Designing a minibinder against a Gammaproteobacterial cation transporter: a residue-by-residue review

The target is a cation transporter from Gammaproteobacteria, and the chain used here may be only one domain of it. The binder is a 66-residue minibinder: a proline-rich N-terminal loop leads into three helices. Helix 1 includes Asn10 to Arg20, helix 2 includes Tyr39, and helix 3 includes Glu47 to Arg61. The structures described here are computed, and so are the effects on binding; they are plausible, but they remain predictions that no measurement has tested.

Target sequence: MNEINLEQVRAAMFTDPGVKAVDDLRLVPAKEHGRAIAATITVAAPSVDLDLVHAVTARVLADQFGIDQVMLCFNDPGPVPPPPTAAPLKKL

Starting design: PSFPGGPPSNEVIALLFELRDAVERGDDREVERVARRIYRRLGGSAEARRFLAQMIARLRRARRAR

Backbone model:
């Protein structure tokens, strides 16, 4: 039950048809949160709902592998700058 | 097309989880503080800033959907 096969995890992530590619899949130390994974996702089209992909993927991985936390980073380079209300960063 | 500065390090991923936790608490000062740390780790570019703005927006939408 507690052996996580990353090849199987990767295959399960393609259950969502919005996922075109999965890169940099890895188990991540999640401190006190059990098992966590991180991956970089390439979506199949600009219209793909990233929030839904995350929600579906997190459910699938929790149900099939007991993975508690999922951090997805998306390669979609966004065709439009985010609105200023998306928490603009001050100069660093 | 890839992440700003290449694949995120385990340290960046840990900071992203911290960012999510701060968003979940509604702690806007902590969100800014952690985002600034991630921004620097990603190279301090316009690309990094855009990524963080989009990530924060996504995390805030996820919080509201619960």
């Amino acid at each position: 039950m507690n052996e996580i096969n990353l090849e199987q995890v990767r295959a399960a992530m393609f259950t969502d048809p919005g996922v075109k590619a999965v890169d940099d899949l890895r188990l991540v130390p999640a401190k006190e949160h059990g098992r966590a994974i991180a991956a970089t996702i390439t979506v199949a089209a600009p219209s793909v709902d990233l929030d839904l992909v995350h929600a579906v993927t997190a459910r699938v991985l929790a149900d099939q592998f007991g993975i508690d936390q999922v951090m997805l980073c998306f390669n979609d380079p966004g065709p439009v700058p985010p609105p200023p209300t998306a928490a603009p960063l001050k100069k660093l | 097309p890839s992440f700003p500065g290449g694949p995120p390090s385990n340290e960046v991923i840990a900071l992203l989880f911290e960012l999510r936790d701060a968003v979940e608490r509604g702690d806007d000062r902590e969100v800014e503080r952690v985002a600034r740390r991630i921004y620097r780790r990603l190279g301090g570019s316009a690309e990094a800033r855009r990524f963080l703005a989009q990530m924060i927006a996504r995390l805030r939408r996820a919080r509201r959907a619960r």

The starting design has no reliably predicted placement on the target, so none of its side chains can yet be assigned a partner. Its loop offers Ser2 and Phe3, its first helix mixes greasy residues with Asn10 and Arg20, and its third helix carries Phe51, Met55 and Leu59 among several arginines. Each mutant below is compared with the running best, which at first is this starting design.

The first mutant carries p.Ala53Arg, in helix 3. Ala53 is a small, uncharged residue, and with the binder's placement uncertain it has no dependable contact to lose. The replacement is predicted to be neutral, and the starting design stays as the running best. Arg53 has no reliable placement either, so the long positive side chain cannot be credited with any partner on the target.

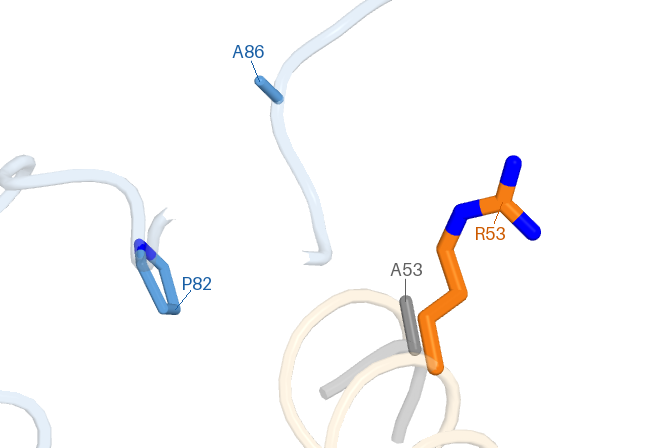
Close-up of p.Ala53Arg, with the old side chain in gray, the new one in orange, and target residues Pro82 and Ala86 in blue. The close-ups each come from a single predicted structure, whose polar contacts are dashed; a bond that most other predictions lack is treated as absent in the text.

Next comes p.Ser2Ala in the N-terminal loop, which trades a small hydroxyl side chain for a methyl group. Ser2 has no dependable contact in the running best. The calculation disfavors this mutant, and Ser2 is kept. The pose remains uncertain with Ala2, so the contacts do not explain the loss.

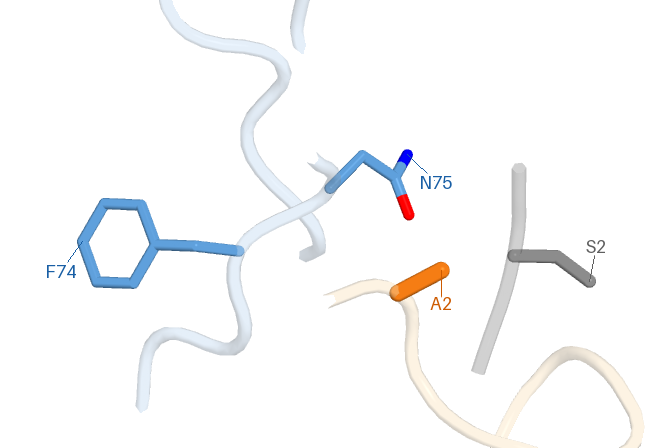
Close-up of p.Ser2Ala, with the old binder laid onto the new pose and target residues Phe74 and Asn75 drawn.

The replacement p.Leu59Phe is in helix 3, where a branched aliphatic side chain gives way to a flat aromatic ring. Leu59 has no assignable partner beforehand. The mutant is predicted to boost binding by a large margin, and Phe59 is carried forward. The binder now has a confident placement, with Phe59 against the target's Met71. A likely reason is that the larger ring offers more hydrophobic surface to that methionine.

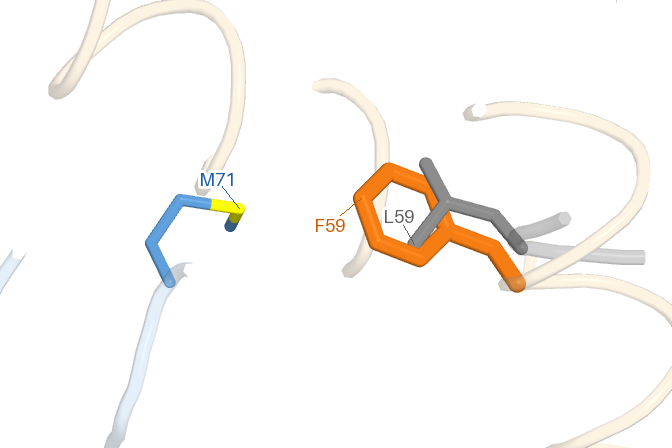
Close-up of p.Leu59Phe, with target residue Met71 drawn.

One turn earlier in helix 3, p.Met55Leu exchanges a long, flexible thioether side chain for a shorter, branched one. In the running best, Met55 makes only light contact with the target's Met71 and Leu72. The replacement is predicted to diminish binding severely, so Met55 stays. With Leu55 the confident placement is lost. Leucine is just as greasy, so the reach and flexibility of methionine probably matter here more than hydrophobicity alone.

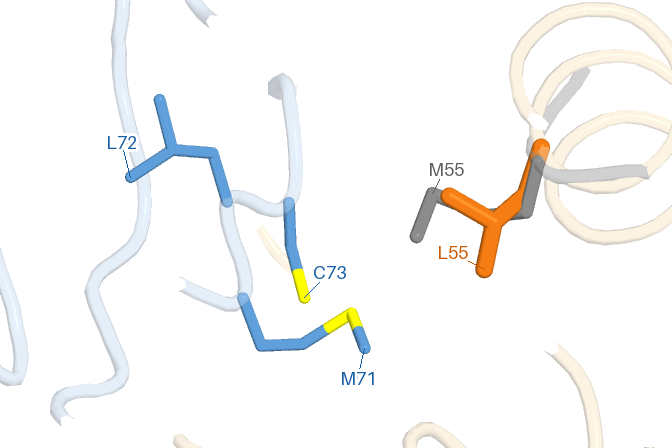
Close-up of p.Met55Leu, with the variant laid onto the earlier design's pose and target residues Met71, Leu72 and Cys73 drawn.

Near the start of helix 3, p.Glu47Leu removes a negative charge and adds a hydrophobic side chain. Glu47 has no consistent contact with the target. The calculation sees no real difference, and the running best is unchanged. Leu47 finds no consistent partner either, which suggests that this position lies outside the working interface.

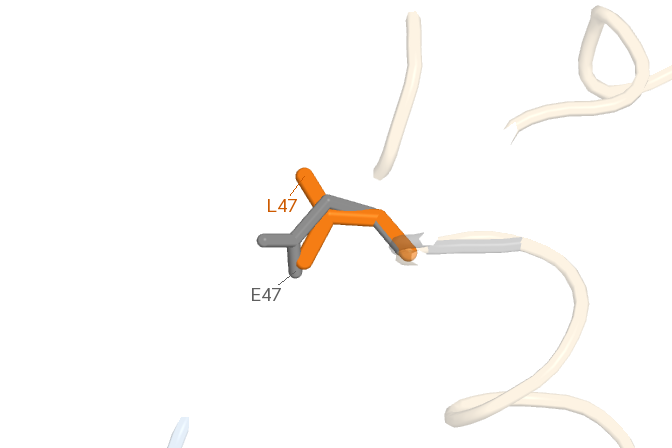
Close-up of p.Glu47Leu, with the old binder laid onto the new pose and no target residue near enough to draw.

The replacement p.Ser2Ala is now tested in the background that carries Phe59. Ser2 still has no consistent target contact. This time the mutant is predicted to be neutral, and Ser2 is retained. Ala2 does sit against the target's Asn75, while the binder's Arg36 and Tyr39 both reach the target's Leu92. These additions bring no predicted gain; a methyl group beside a polar asparagine may simply contribute little.

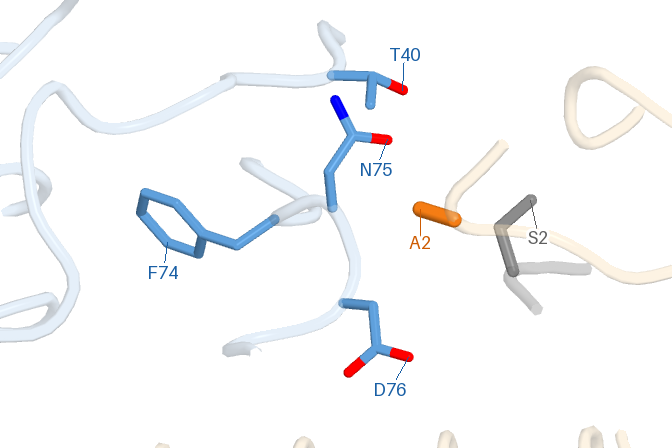
Close-up of p.Ser2Ala in the Phe59 background, with target residues Thr40, Phe74, Asn75 and Asp76 drawn.

In helix 1, p.Arg20Ile swaps a long, positively charged side chain for a shorter, purely hydrophobic one. Arg20 hydrogen-bonds to the target's Gln69 and also to the backbone of the target's Val70. The mutant is predicted to be strongly deleterious, and Arg20 stays. No confident placement survives with Ile20. Isoleucine's side chain cannot form hydrogen bonds, so losing both polar links is the likely cause.

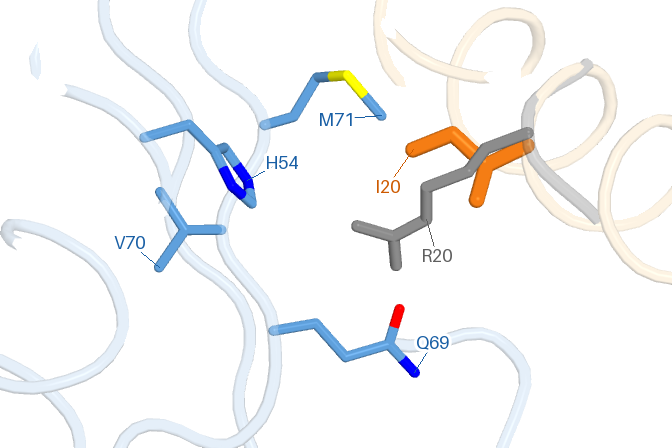
Close-up of p.Arg20Ile, with the variant laid onto the earlier design's pose and target residues His54, Gln69, Val70 and Met71 drawn.

At the very first residue, p.Pro1Ser replaces a rigid ring with a small, polar hydroxyl side chain. Pro1 only grazes the target's Asp76. The replacement is strongly favored by the calculation, and Ser1 joins Phe59 in the running best. Ser1 makes light contact with the target's Asn75 instead. A polar residue suits a polar neighbor, but so slight a contact does not by itself account for so large a predicted gain.

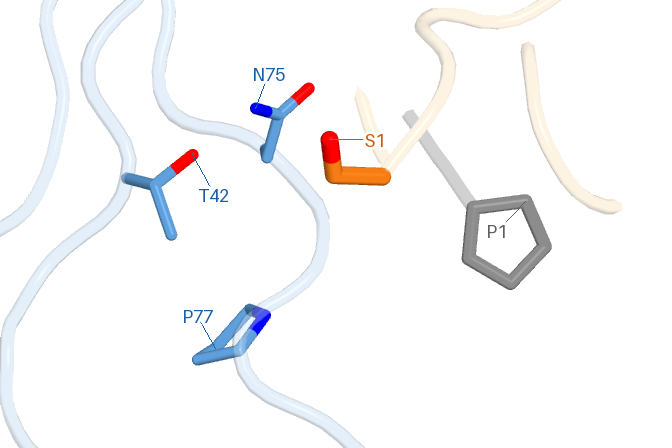
Close-up of p.Pro1Ser, with target residues Thr42, Asn75 and Pro77 drawn.

Two positions along the same loop, p.Phe3Pro removes an aromatic ring and puts a compact, rigid proline in its place. Phe3 rests against the target's Cys73. The mutant is expected to hurt binding, so the running best keeps Phe3. Pro3 leaves Cys73 and only brushes the target's Thr40 and Asn75. The likely cost is hydrophobic surface, since proline is much smaller than phenylalanine.

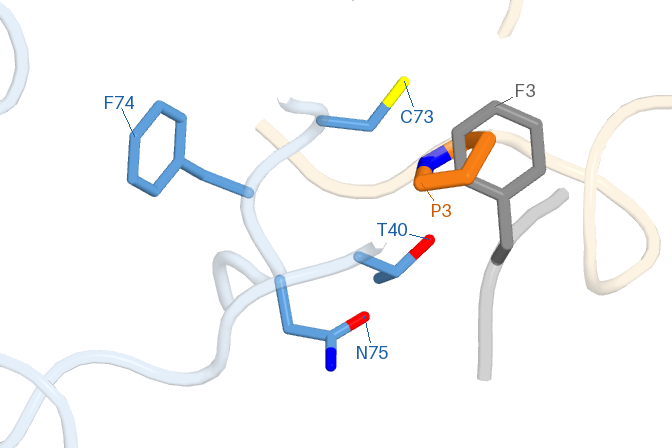
Close-up of p.Phe3Pro, with target residues Thr40, Cys73, Phe74 and Asn75 drawn.

The replacement p.Ala14Asn in helix 1 substitutes a larger, polar amide for a methyl group. Ala14 has no consistent contact with the target. Binding is predicted to diminish, and Ala14 is kept. Asn14 lightly touches the target's Val28, Pro29, Ala30 and Lys31, while the binder's Asn10 moves against Val28 and its Ile13 against Met71. The mutant therefore gains contacts and still ranks lower; the added bulk and polarity may disturb a fit that alanine allows.

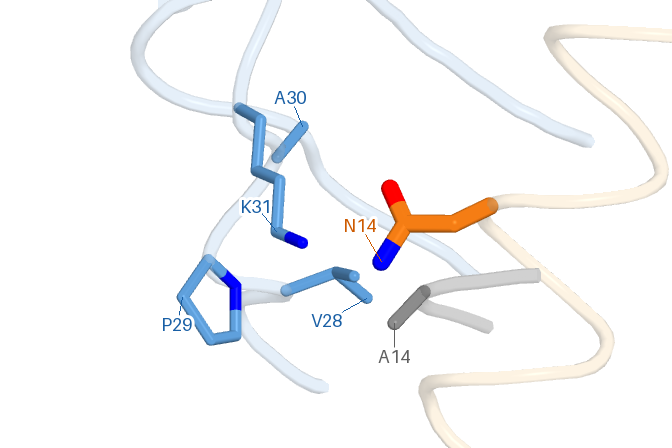
Close-up of p.Ala14Asn, with target residues Val28, Pro29, Ala30 and Lys31 drawn.

At the beginning of helix 1, p.Asn10Asp keeps the side chain's size but turns a neutral amide into a negative carboxylate. Asn10 hydrogen-bonds to the target's Arg26. The change is predicted to be neutral, and Asn10 remains. Asp10 forms a salt bridge with the same arginine. Opposite charges attract, so the pairing makes sense, yet it appears to offer no net advantage over the hydrogen bond already present.

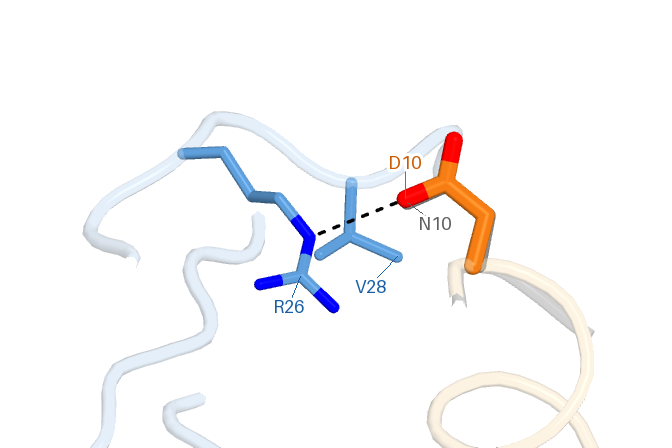
Close-up of p.Asn10Asp, with target residues Arg26 and Val28 drawn.

The mutant p.Ile13Met, also in helix 1, trades a compact, branched side chain for a longer, more flexible one. Ile13 packs against the target's Val28 and Ala38. The replacement is predicted to be badly deleterious, and Ile13 stays in the running best. Met13 keeps Ala38 and reaches Cys73 but gives up Val28. Both residues are hydrophobic, so the difference probably lies in shape, with the branched side chain better suited to this spot.

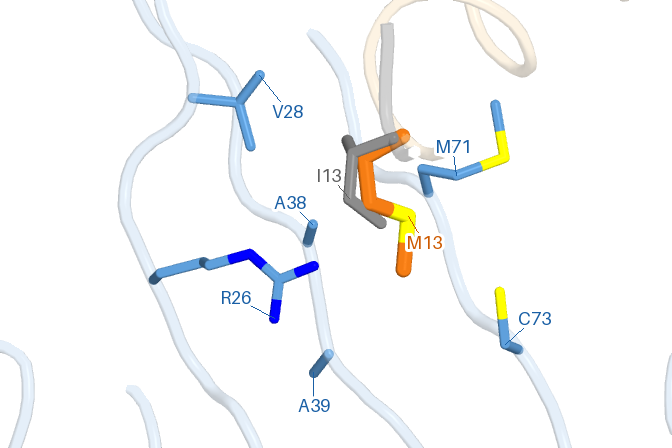
Close-up of p.Ile13Met, with target residues Arg26, Val28, Ala38, Ala39, Met71 and Cys73 drawn.

Attention turns to Phe51 in helix 3, which lies against the target's Cys73. The replacement p.Phe51Trp keeps an aromatic side chain but enlarges it. The calculation disfavors it, and Phe51 stays. Trp51 still packs on Cys73, and elsewhere the binder's Phe17 gains Val28 and its Arg20 gains Met71. Since the original contact survives, the extra bulk of tryptophan is a plausible, though unproven, source of the penalty.

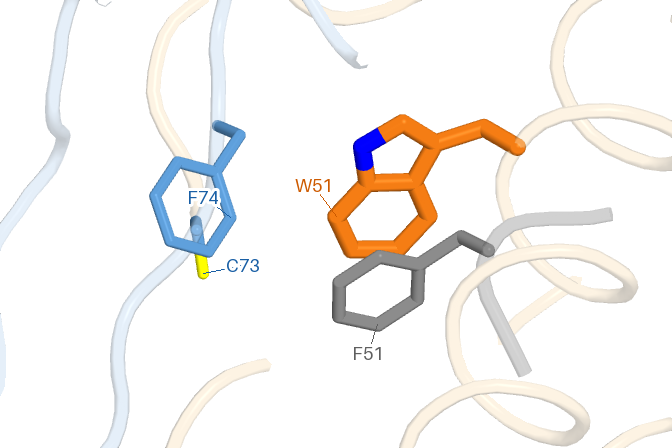
Close-up of p.Phe51Trp, with target residues Cys73 and Phe74 drawn.

At the same position, p.Phe51Asp replaces the ring with a short, negatively charged side chain, again starting from the Phe51 contact with Cys73. This mutant is predicted to diminish binding greatly, so the running best does not change. Asp51 has no consistent partner on the target, although the binder's Ser2 now sits against Asn75. The likely problem is a charge placed where a hydrophobic side chain had been in contact.

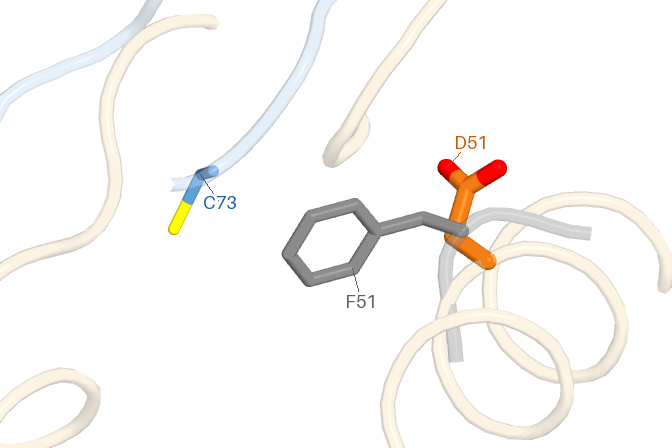
Close-up of p.Phe51Asp, with target residue Cys73 drawn.

The replacement p.Ala53Arg returns in the background that carries Ser1 and Phe59. Ala53 now belongs to a confidently placed binder but has no consistent target contact. The prediction is again neutral, and Ala53 is kept. Arg53 finds no steady partner either. Position 53 seems to face away from the contacts that matter, which would explain why even a large, charged side chain is tolerated.

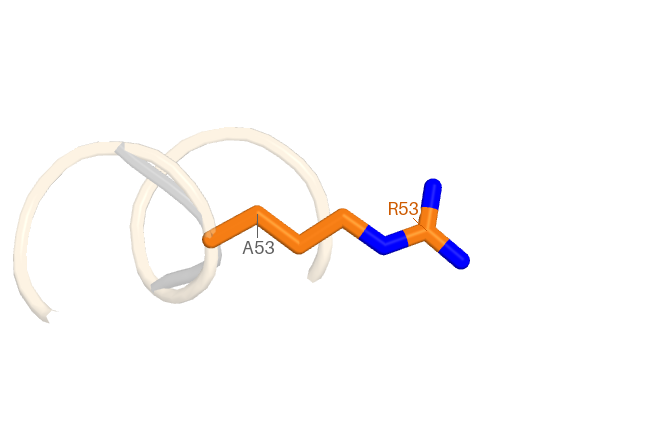
Close-up of p.Ala53Arg in the Ser1 and Phe59 background, with no target residue near enough to draw.

A further replacement at position 51, p.Phe51Met, exchanges the ring for a flexible, unbranched hydrophobic side chain. Phe51 begins in its usual contact with the target's Cys73. The mutant is predicted to be beneficial, and Met51 is carried forward with Ser1 and Phe59. Met51 itself touches Cys73 only lightly. Elsewhere, the binder's Pro8 packs on Asp24, its Ile13 on Arg26 and its Gln54 on Leu50. A slimmer, flexible side chain may let the rest of the binder settle closer, which would also fit the poorer result with bulky tryptophan.

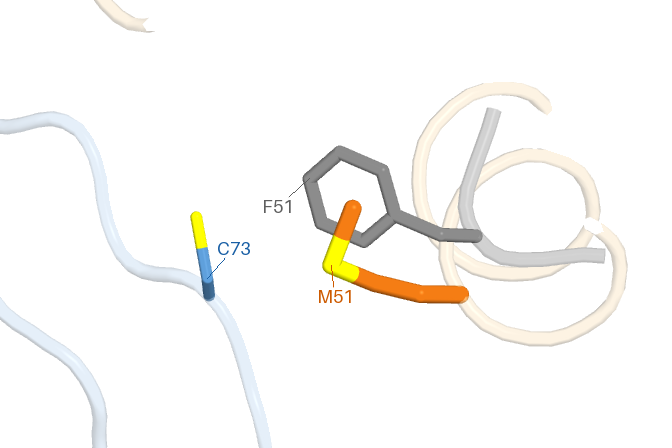
Close-up of p.Phe51Met, with target residue Cys73 drawn.

Just before helix 1, p.Ser9Pro replaces a small, polar residue with a rigid ring. Ser9 makes slight contact with the target's Arg26. The replacement is expected to hurt binding badly, and Ser9 stays. Pro9 keeps that slight contact, and the binder's Phe17 gains Ala36 and Val70. However, Ile13 loses Arg26, while Gln54 and Arg58 both lose Leu50. Proline's rigidity probably shifts the binder, so that the damage appears away from position 9.

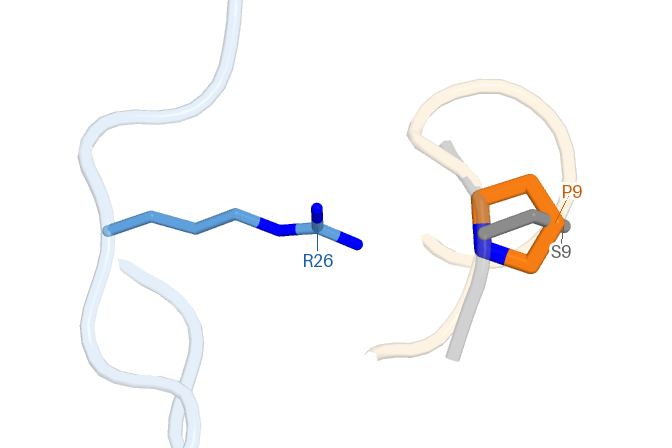
Close-up of p.Ser9Pro, with target residue Arg26 drawn.

Toward the end of helix 3, p.Arg61Leu removes a positive charge and leaves a shorter, hydrophobic side chain. Arg61 forms a salt bridge with the target's Asp51. The mutant is predicted to be strongly deleterious, and Arg61 is retained. With Leu61 the binder no longer has a confident placement. Leucine cannot pair with an acidic residue, so the lost salt bridge is the likely reason.

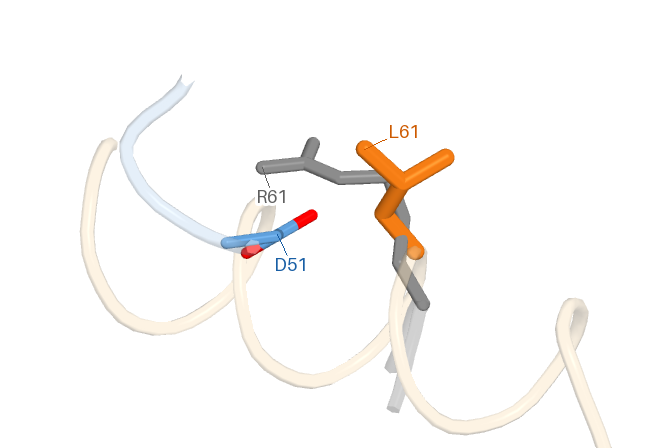
Close-up of p.Arg61Leu, with target residue Asp51 drawn.

The overall best design is therefore the one carrying p.Leu59Phe, p.Pro1Ser and p.Phe51Met. It is predicted to bind far better than the starting design, and its placement on the target is confident.

Final design: SSFPGGPPSNEVIALLFELRDAVERGDDREVERVARRIYRRLGGSAEARRMLAQMIARFRRARRAR

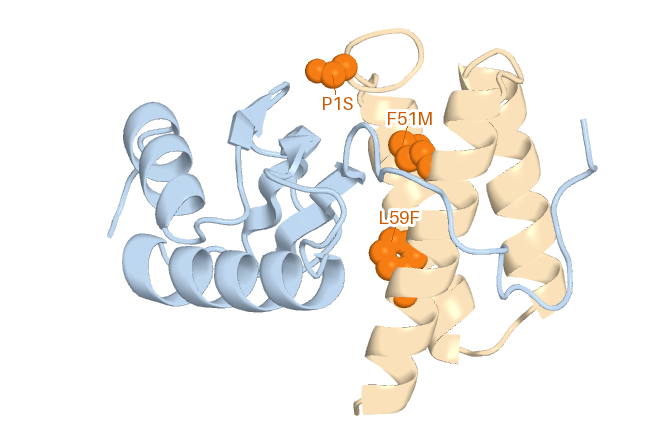
The whole final complex, with the target in pale blue, the binder in pale orange, and the side chains that differ from the start shown as orange spheres.

What this target wants from a binder, as far as the predictions show, is a hydrophobic center held in place by well-chosen polar contacts. Phe59 and Leu16 pack on the target's Met71, Phe3 and Met55 on Cys73, and Ile13 on Arg26, Val28 and Ala38. The predictions favor an aromatic ring over leucine at 59, phenylalanine over proline at 3, methionine over leucine at 55, and isoleucine over methionine at 13. Position 51 favors flexible methionine, accepts phenylalanine less well, and does worse with tryptophan and much worse with aspartate.

Around that center, arginine is favored at 20, where it hydrogen-bonds to Gln69, and at 61, where it pairs with Asp51; a hydrophobic replacement at either site is predicted to be very costly. Position 10 needs a polar partner for Arg26, and asparagine and aspartate serve about equally. In the loop, serine is favored over proline at both 1 and 9, though the benefit at 1 exceeds what its contacts explain. Alanine at 2 offers no predicted gain, and asparagine at 14 is disfavored despite its added contacts. Positions 47 and 53 tolerate the changes tried and are poor places to seek affinity. The predictions advise against burying a charge near Cys73, stripping the arginines that meet polar partners, or judging a replacement by how many contacts it adds.